The target is a PepSY domain-containing protein from Hyphomicrobiales.

Target sequence: MRYWEACEAQVTADEAIEECRIHEVAAAVRGDDKALVDEATGEVIADADEEGEYYSADILGYLRY

Starting antibody Fv, numbered sequentially along each chain: VH: EVQLVESGAEVKKPGSSVKVSCKASGYAFIHFIMHWVRQAPGQGLEWMGGILPKLDATYYAQKFQGRVTITADESTSTAYMELSSLRSEDTAVYYCARISVRGGVALAVWGQGTTVTVSS VL: QSALTQPASVSGSLGQSVTISCTGTSSYDLSDYYVSWYQQHPGKAPNLMIYETNRASGVSNRFSGSKSGNTASLTISGLQAEDEADYYCSSYGSSGNRVFGGGTKLTVL

Backbone model:
């Protein structure tokens, strides 16, 4: 199943990291604020919500879907 | 409370256009795909298209390609569906529907529907 | 012609169980894509009941969804009068377009 075609509004950190990995972006959760960051550039890919999840639209925007 | 409130009923002549609005509240408007689905009298549900406002990404059913335009206005949290070159078979109830938070294929929240009548 | 095939009608008596099928085509193979189910009472907007095998919030456990190969099923146990409605399955294709089944009218006898 293609991620975008089944686009969930929010995804877990593990789902976001795997999607980034598929696009050759190494992503990790930053411990202090739970932001998802690009390990190579230090850029914030997406901010976490109160439950530690991420909007799929932010991830797709960063990956240029 | 998540709500989708659609514009009022419309009576149109063949050949004209209609633009239905869907005002959203209670959630992060730009992050959720908004879909449009219509239902002619006594008929089933028919998907028309959708928009993901954050990316300005639109999708249209092939049947409506060239006649339908879906847009979103972030400042008012409102999605729009415009259908042109109306025919009598476009008489239907037009729904907006937002995807679920999880399992984004599902249409979790629906507007009340807008009745559009096309008659000569 | 609907891309997803549902029976036009089904019926069952109070307290019985019924199953509504939804079969894809070669273009919309349900083994590859999530399926959702909607209930619609006359004059009302559709209401999400099931996505894949998960019940939507507030939906009675009398409703369950399953999928085997290219066929999805909605099962309603312990039929009640309020279950009399139209039921639609929905899915999508590789292009991201959405499709609905033709709908099934459930009559509770």
């Amino acid at each position: 199943m293609r991620y975008w075609e089944a686009c969930e509004a929010q995804v877990t950190a593990d789902e976001a990291i795997e999607e980034c990995r598929i696009h050759e972006v190494a992503a990790a959760v930053r411990g202090d604020d739970k932001a998802l960051v690009d390990e190579a550039t230090g850029e914030v890919i997406a901010d976490a919500d109160e439950e530690g999840e991420y909007y799929s639209a932010d991830i797709l925007g960063y990956l240029r879907y | 409370e998540v709500q989708l409130v659609e514009s009022g009923a419309e009576v149109k002549k063949p050949g004209s256009s209609v633009k239905v609005s869907c005002k959203a509240s209670g959630y992060a408007f730009i992050h959720f795909i908004m879909h449009w689905v219509r239902q002619a009298p006594g008929q089933g549900l028919e998907w028309m298209g959708g928009i993901l406002p954050k990316l300005d990404a639109t999708y249209y059913a092939q049947k409506f390609q060239g006649r339908v335009t879906i847009t979103a206005d972030e400042s008012t949290s409102t999605a729009y569906m415009e259908l042109s070159s109306l025919r009598s078979e476009d008489t239907a109830v037009y729904y907006c529907a937002r995807i679920s938070v999880r399992g984004g294929v599902a249409l979790a929240v629906w507007g009340q529907g807008t009745t559009v009548t096309v008659s000569s | 012609q609907s891309a997803l095939t549902q029976p036009a009608s089904v019926s069952g008596s109070l307290g019985q169980s019924v199953t509504i099928s939804c079969t894809g085509t070669s273009s919309y193979d349900l083994s590859d894509y999530y399926v959702s189910w909607y209930q619609q009472h006359p004059g009302k907007a559709p209401n999400l009941m099931i996505y894949e095998t998960n019940r939507a919030s507030g939906v009675s456990n009398r409703f369950s969804g399953s999928k085997s190969g290219n066929t999805a099923s909605l099962t309603i146990s312990g039929l009640q009068a309020e279950d009399e409605a139209d039921y639609y399955c929905s899915s999508y294709g590789s292009s991201g377009n959405r499709v609905f089944g033709g709908g099934t009218k459930l009559t509770v006898l």

All structures and binding outcomes here are computed predictions, not measurements.

We first check heavy-chain V101W with light-chain D32G+G93Y in silico, and it looks like a downgrade. In the starting design, heavy-chain Val101 makes backbone-to-backbone hydrogen bonds with target Ala9 and Gln10, while neither light-chain position has a steady contact. The variant cannot be placed reliably on the target. Tryptophan may crowd that backbone pairing, though the other substitutions could also be responsible. The starting design remains our incumbent, the best so far.

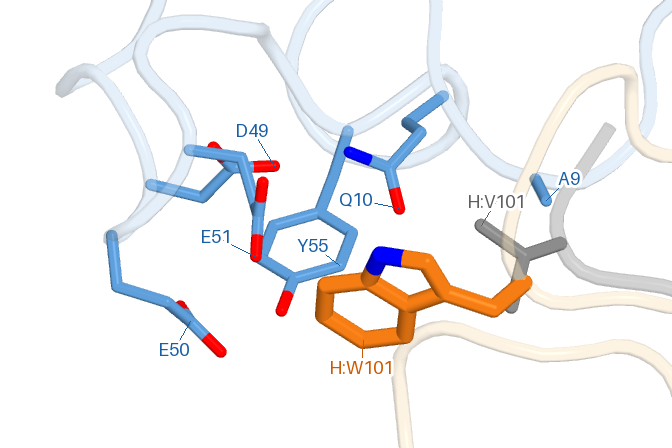
Heavy-chain V101W near target Ala9, Gln10 and Tyr55, with the old side chain gray, the new one orange and target residues blue. Here and below, any dashes link polar atoms that lie close in one sampled model; the text goes by what most predictions agree on, which may be fewer bonds.

Carrying heavy-chain A28T+A57E+S100N, the binder is predicted to hold the target more strongly than the incumbent does. Look at heavy-chain position 57: alanine has no steady partner, but glutamate reaches out to hydrogen-bond with target Tyr3 and form a salt bridge with target Arg64. Heavy-chain Thr28 and Asn100 only graze target Tyr55 and Ala9, respectively. The glutamate offers a plausible explanation, although this trial does not isolate it. All three substitutions go forward.

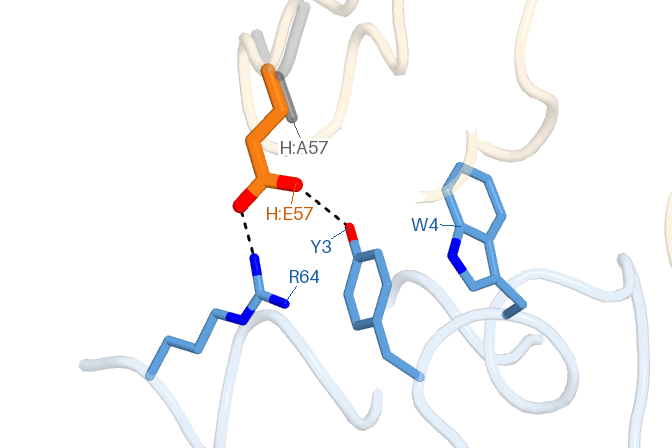
Heavy-chain A57E with target Tyr3, Trp4 and Arg64.

Now heavy-chain H31K+R102S with light-chain G96L, versus the incumbent: far weaker predicted binding, with no dependable pose. Heavy-chain His31 normally lies against target Tyr55 and hydrogen-bonds to Asp58. Heavy-chain Arg102 bonds to the backbone of target Gln10 and pairs with Glu53, while light-chain Gly96 just brushes target Trp4. Serine has neither the reach nor the charge of arginine, which may be part of the loss.

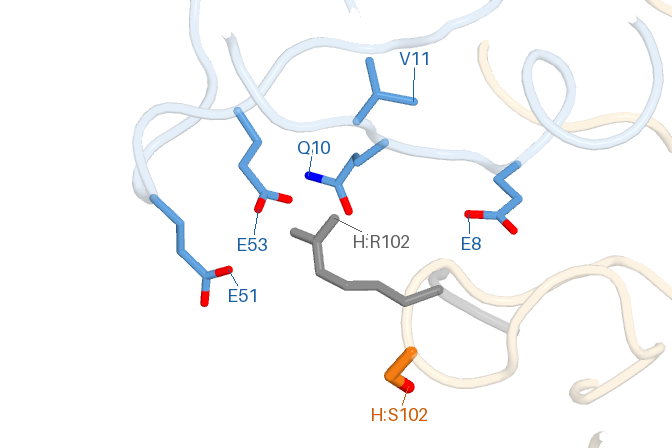
Heavy-chain R102S, overlaid on the earlier pose, with target Glu8, Gln10 and Glu53.

Within the binder, heavy-chain I99F increases predicted affinity, and here the credit belongs to a single substitution. Isoleucine only skims target Cys7, Glu8 and Ala9, whereas phenylalanine rests against Glu8, probably because its broad ring fills the space better. The pose shifts too. Heavy-chain Thr28, Phe32 and Ile33 settle against target Tyr55, Gln10 and Glu8, respectively, while target Gln10 loses its packing with heavy-chain Val101 and its backbone bond to heavy-chain Arg102. We keep Phe99.

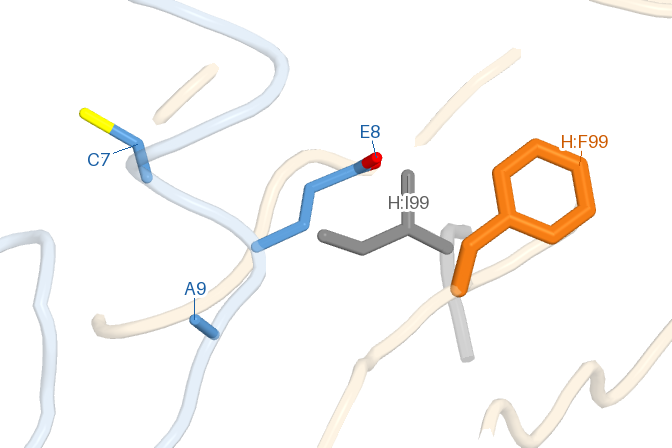
Heavy-chain I99F with target Cys7, Glu8 and Ala9.

By the calculations, heavy-chain I33Y+G50A with light-chain Y34F appears to compromise binding severely. Heavy-chain Tyr33 keeps isoleucine's contact with target Glu8 and adds Cys7, while heavy-chain position 50 has no steady partner either way. Without its hydroxyl, the ring at light-chain position 34 moves from target Met1 and Glu5 to Arg2 and Tyr3. Heavy-chain Thr28 also slips off target Tyr55. These rearrangements may disturb the fit, but they do not clearly explain so large a loss.

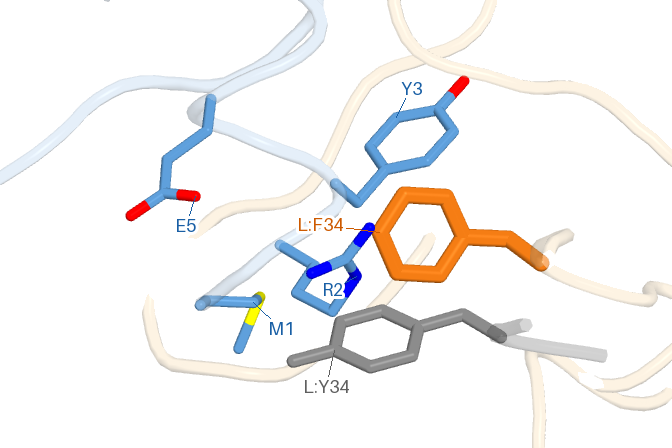
Light-chain Y34F with target Met1, Arg2, Tyr3 and Glu5.

Next is heavy-chain V101L+V105I with light-chain S94D, which seems to help predicted binding greatly. Heavy-chain Leu101 keeps valine's backbone hydrogen bonds, which by now involve target Glu8 and Gln10, and its longer side chain adds nonpolar contact with target Met1 and Ala9. Light-chain Asp94 forms a salt bridge with target Arg2, where serine had no steady partner. Heavy-chain position 105 makes no lasting contact either way. We cannot separate the packing from the charge pairing, and the whole set enters the incumbent.

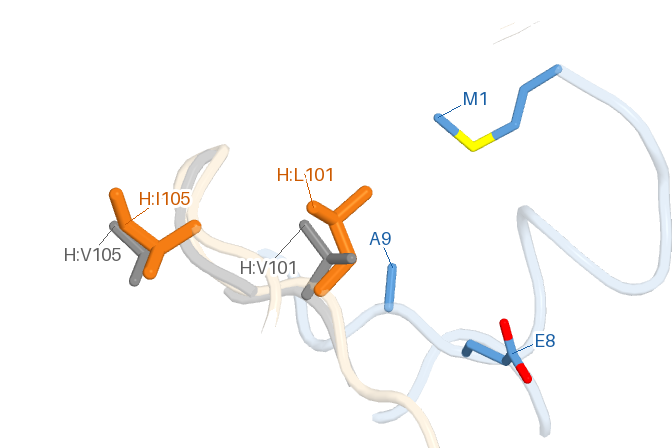
Heavy-chain V101L+V105I with target Met1, Glu8 and Ala9.

Checked in silico, heavy-chain H31Y+E57A+F99L looks like a major downgrade. Heavy-chain Tyr31 retains the hydrogen bond to target Asp58 and touches more of the target than histidine does. But heavy-chain Ala57 gives up glutamate's hold on target Tyr3 and Trp4, and heavy-chain Leu99 hardly reaches target Glu8. The pose shifts, bringing heavy-chain Arg102 to target Glu15 but pulling heavy-chain Thr28 and Phe32 off target Tyr55 and Gln10. The new contacts apparently cannot make up for the old.

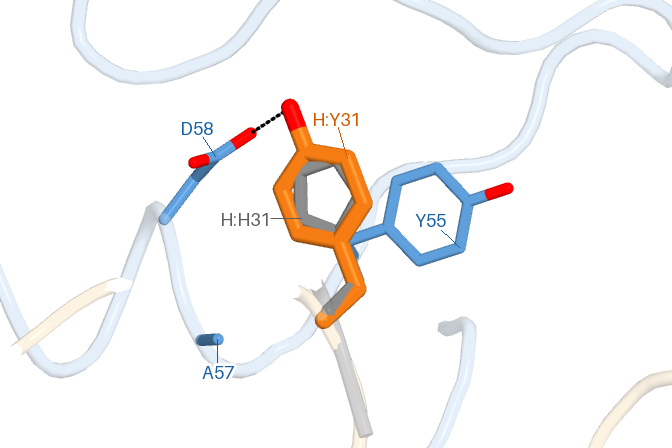
Heavy-chain H31Y with target Tyr55, Ala57 and Asp58.

Carrying heavy-chain T28W+G50M+F99R, the binder forms a modelled interaction far weaker than the incumbent's, and its placement is uncertain. In the incumbent, heavy-chain Thr28 hydrogen-bonds to target Tyr55, heavy-chain Gly50 grazes target Trp4, and heavy-chain Phe99 lies against target Glu8. Two small residues become bulky, so crowding is one possibility. You might expect arginine to suit a neighboring glutamate, but a flexible, charged chain may be a poor replacement for a flat packing surface.

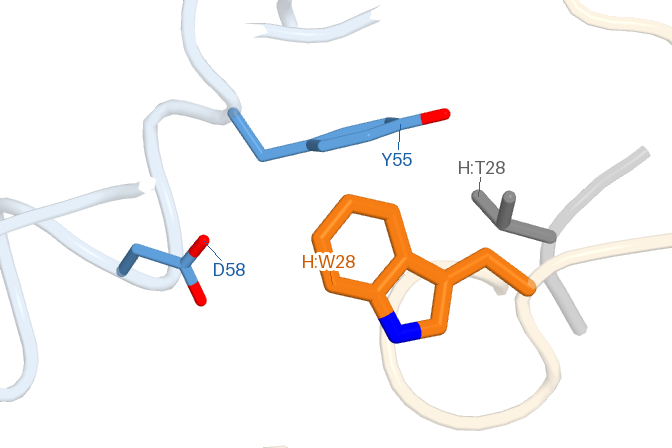
Heavy-chain T28W with target Tyr55 and Asp58.

Heavy-chain F99R+R102K with light-chain Y92N, versus the incumbent: much weaker in the prediction, again without a trustworthy pose. Light-chain Tyr92 normally nestles among target Arg2, Trp4, Glu5 and Glu8 and hydrogen-bonds to the last, so this trial takes two aromatic rings away from target Glu8. Heavy-chain Arg102 bridges to target Asp49 and Glu53. Lysine keeps the charge, but may not span both acids as arginine's forked tip can.

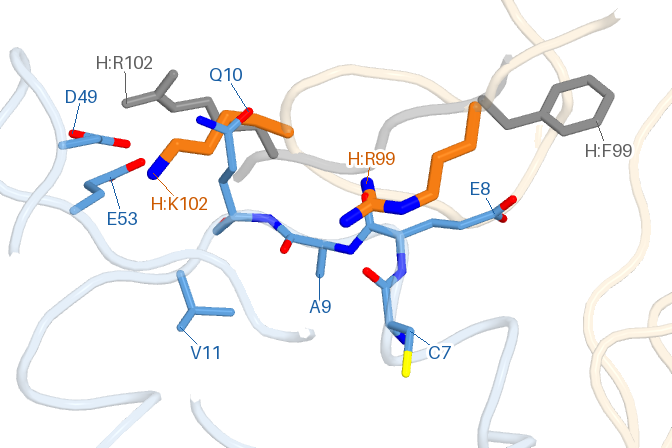
Heavy-chain F99R+R102K, overlaid on the earlier pose, with target Glu8, Gln10, Asp49 and Glu53.

Within the binder, heavy-chain E57A+L101P with light-chain D94S sharply decreases predicted affinity. Proline still touches target Glu8 and Ala9, but it has no amide hydrogen to donate, and leucine's backbone bonds to target Glu8 and Gln10 disappear. Heavy-chain Ala57 lets go of target Tyr3 and Trp4, light-chain Ser94 loses the salt bridge to target Arg2, and the pose shifts. With several polar anchors removed together, we cannot apportion the blame.

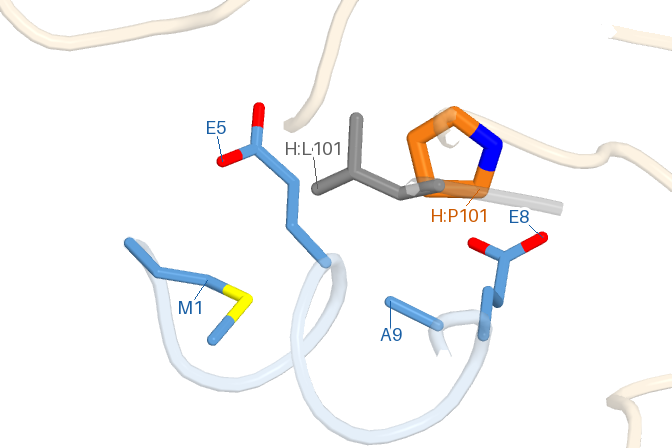
Heavy-chain L101P with target Met1, Glu5, Glu8 and Ala9.

By the calculations, heavy-chain Y59N with light-chain D32Y+Y33A appears to be roughly neutral. Heavy-chain Asn59 still sits against target Trp4, as tyrosine does. On the light chain, Asp32 and Tyr33 both hydrogen-bond with target Arg2, whereas Tyr32 only brushes it and Ala33 has no steady contact. Those bonds seem dispensable here, perhaps because light-chain Asp94 is still available to that arginine. The incumbent stays.

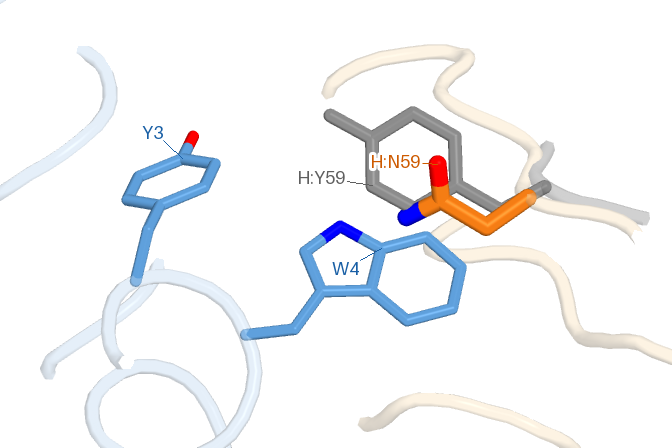
Heavy-chain Y59N with target Tyr3 and Trp4.

Next is heavy-chain H31W+I33T+L52F, which seems to hurt predicted binding badly and yields no reliable pose. In the incumbent, heavy-chain His31 meets target Tyr55 and Asp58, heavy-chain Ile33 covers target Trp4 and Glu8, and heavy-chain Leu52 fits among target Trp4, Cys7 and Ala57. The larger rings may not fit against these helices, and threonine offers less nonpolar surface than isoleucine.

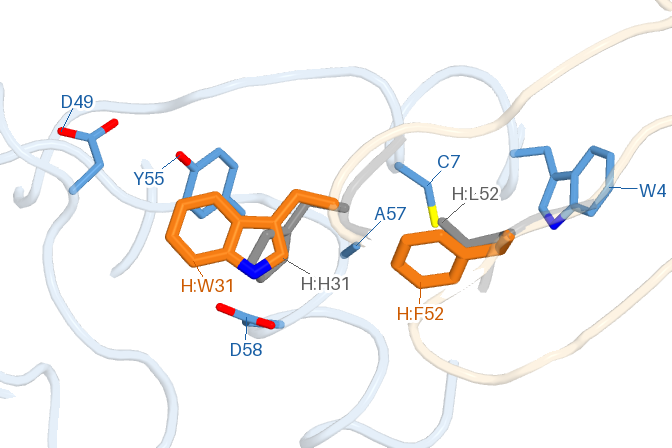
Heavy-chain H31W+L52F, overlaid on the earlier pose, with target Trp4, Cys7, Tyr55, Ala57 and Asp58.

We check heavy-chain H31Y+E57A+N100S in silico, and it looks like a large downgrade. Heavy-chain Tyr31 again preserves the contacts with target Tyr55 and Asp58, although heavy-chain Thr28 loses its packing there. Heavy-chain Ala57 touches target Trp4 but cannot supply glutamate's hydrogen bonds. At heavy-chain position 100, asparagine's bond to target Gln10 gives way to a glancing contact with Glu8. The missing hydrogen bonds are a likely cause.

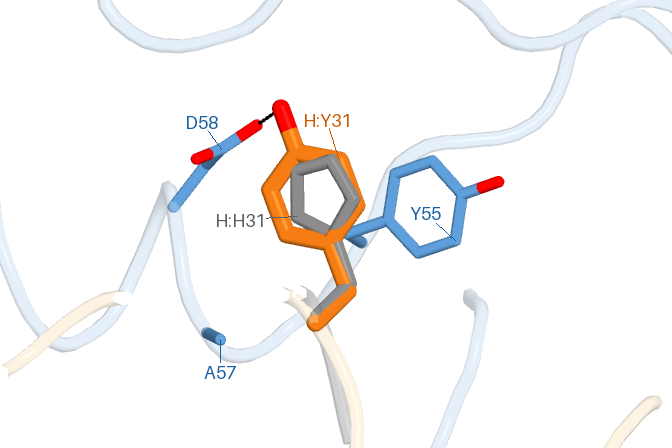
Heavy-chain H31Y beside target Tyr55, Ala57 and Asp58.

Carrying heavy-chain E57F alone, the binder is predicted to hold the target far more weakly than the incumbent does. Phenylalanine still leans on target Trp4, but the packing with Tyr3 and the hydrogen bonds to both are gone. The effect spreads: heavy-chain Leu52 leaves target Trp4, and light-chain Tyr33 and Tyr92 each lose an interaction with target Arg2. This trial isolates the position, and suggests that even beside two aromatic residues, a hydrogen-bond acceptor is worth more than another ring.

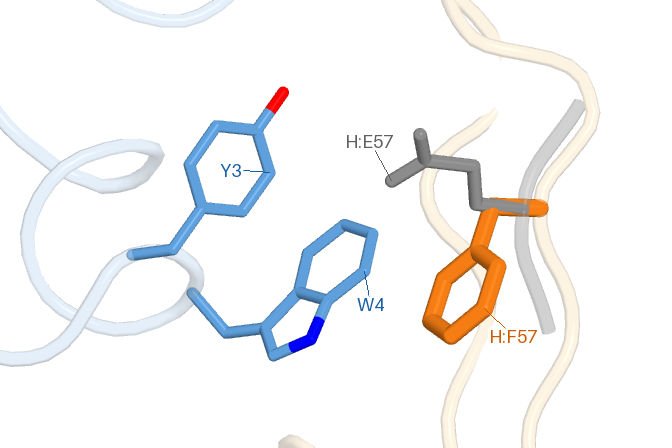
Heavy-chain E57F with target Tyr3 and Trp4.

Heavy-chain H31K+F99I+L101V, versus the incumbent: far weaker computed binding, with no settled pose. Two of these substitutions restore the smaller starting residues, removing the ring that meets target Glu8 and the leucine that reaches target Met1 and Ala9. Lysine could in principle pair with target Asp58, but it lacks histidine's flat face for target Tyr55. Lost packing is a reasonable guess.

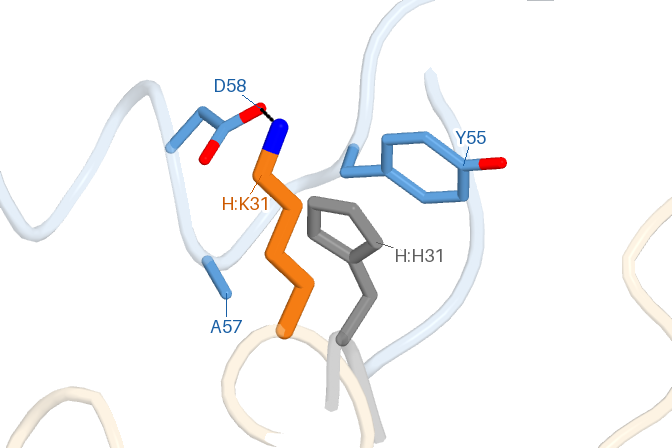
Heavy-chain H31K with target Tyr55, Ala57 and Asp58.

The best design overall is therefore the incumbent from the sixth trial, carrying heavy-chain A28T+A57E+I99F+S100N+V101L+V105I and light-chain S94D. It is predicted to bind far better than the start, with a confidently modelled interface.

Final sequence: VH: EVQLVESGAEVKKPGSSVKVSCKASGYTFIHFIMHWVRQAPGQGLEWMGGILPKLDETYYAQKFQGRVTITADESTSTAYMELSSLRSEDTAVYYCARFNLRGGIALAVWGQGTTVTVSS VL: QSALTQPASVSGSLGQSVTISCTGTSSYDLSDYYVSWYQQHPGKAPNLMIYETNRASGVSNRFSGSKSGNTASLTISGLQAEDEADYYCSSYGDSGNRVFGGGTKLTVL

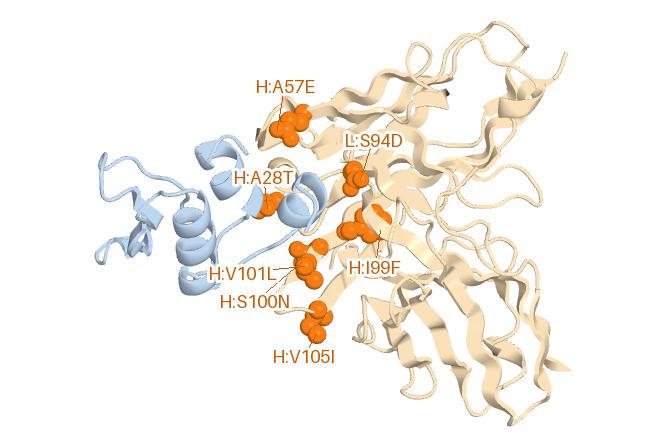
The whole final complex, with the target pale blue, the binder pale orange and side chains that differ from the start shown as orange spheres.

So what does this target want from a binder? At the center, the predictions favor phenylalanine at heavy-chain position 99, against target Glu8, and leucine at heavy-chain position 101, combining nonpolar reach with a backbone free to hydrogen-bond to target Glu8 and Gln10. They also favor glutamate at heavy-chain position 57, bonding to target Tyr3 and Trp4. The phenylalanine and glutamate have the firmest support, because single substitutions test them.

The combined trials suggest matching the surrounding charges, with heavy-chain Arg102 facing target Asp49 and Glu53, and light-chain Asp94 facing target Arg2. They also favor keeping light-chain Tyr92 around target Glu8, heavy-chain Asn100 at target Gln10, heavy-chain His31 at target Tyr55 and Asp58, and the medium-sized, nonpolar heavy-chain Ile33 and Leu52 against target Trp4. On the heavy chain, the predictions argue against alanine or phenylalanine at 57, aliphatic or charged residues at 99, and proline or tryptophan at 101, though most of those warnings come from substitutions made together.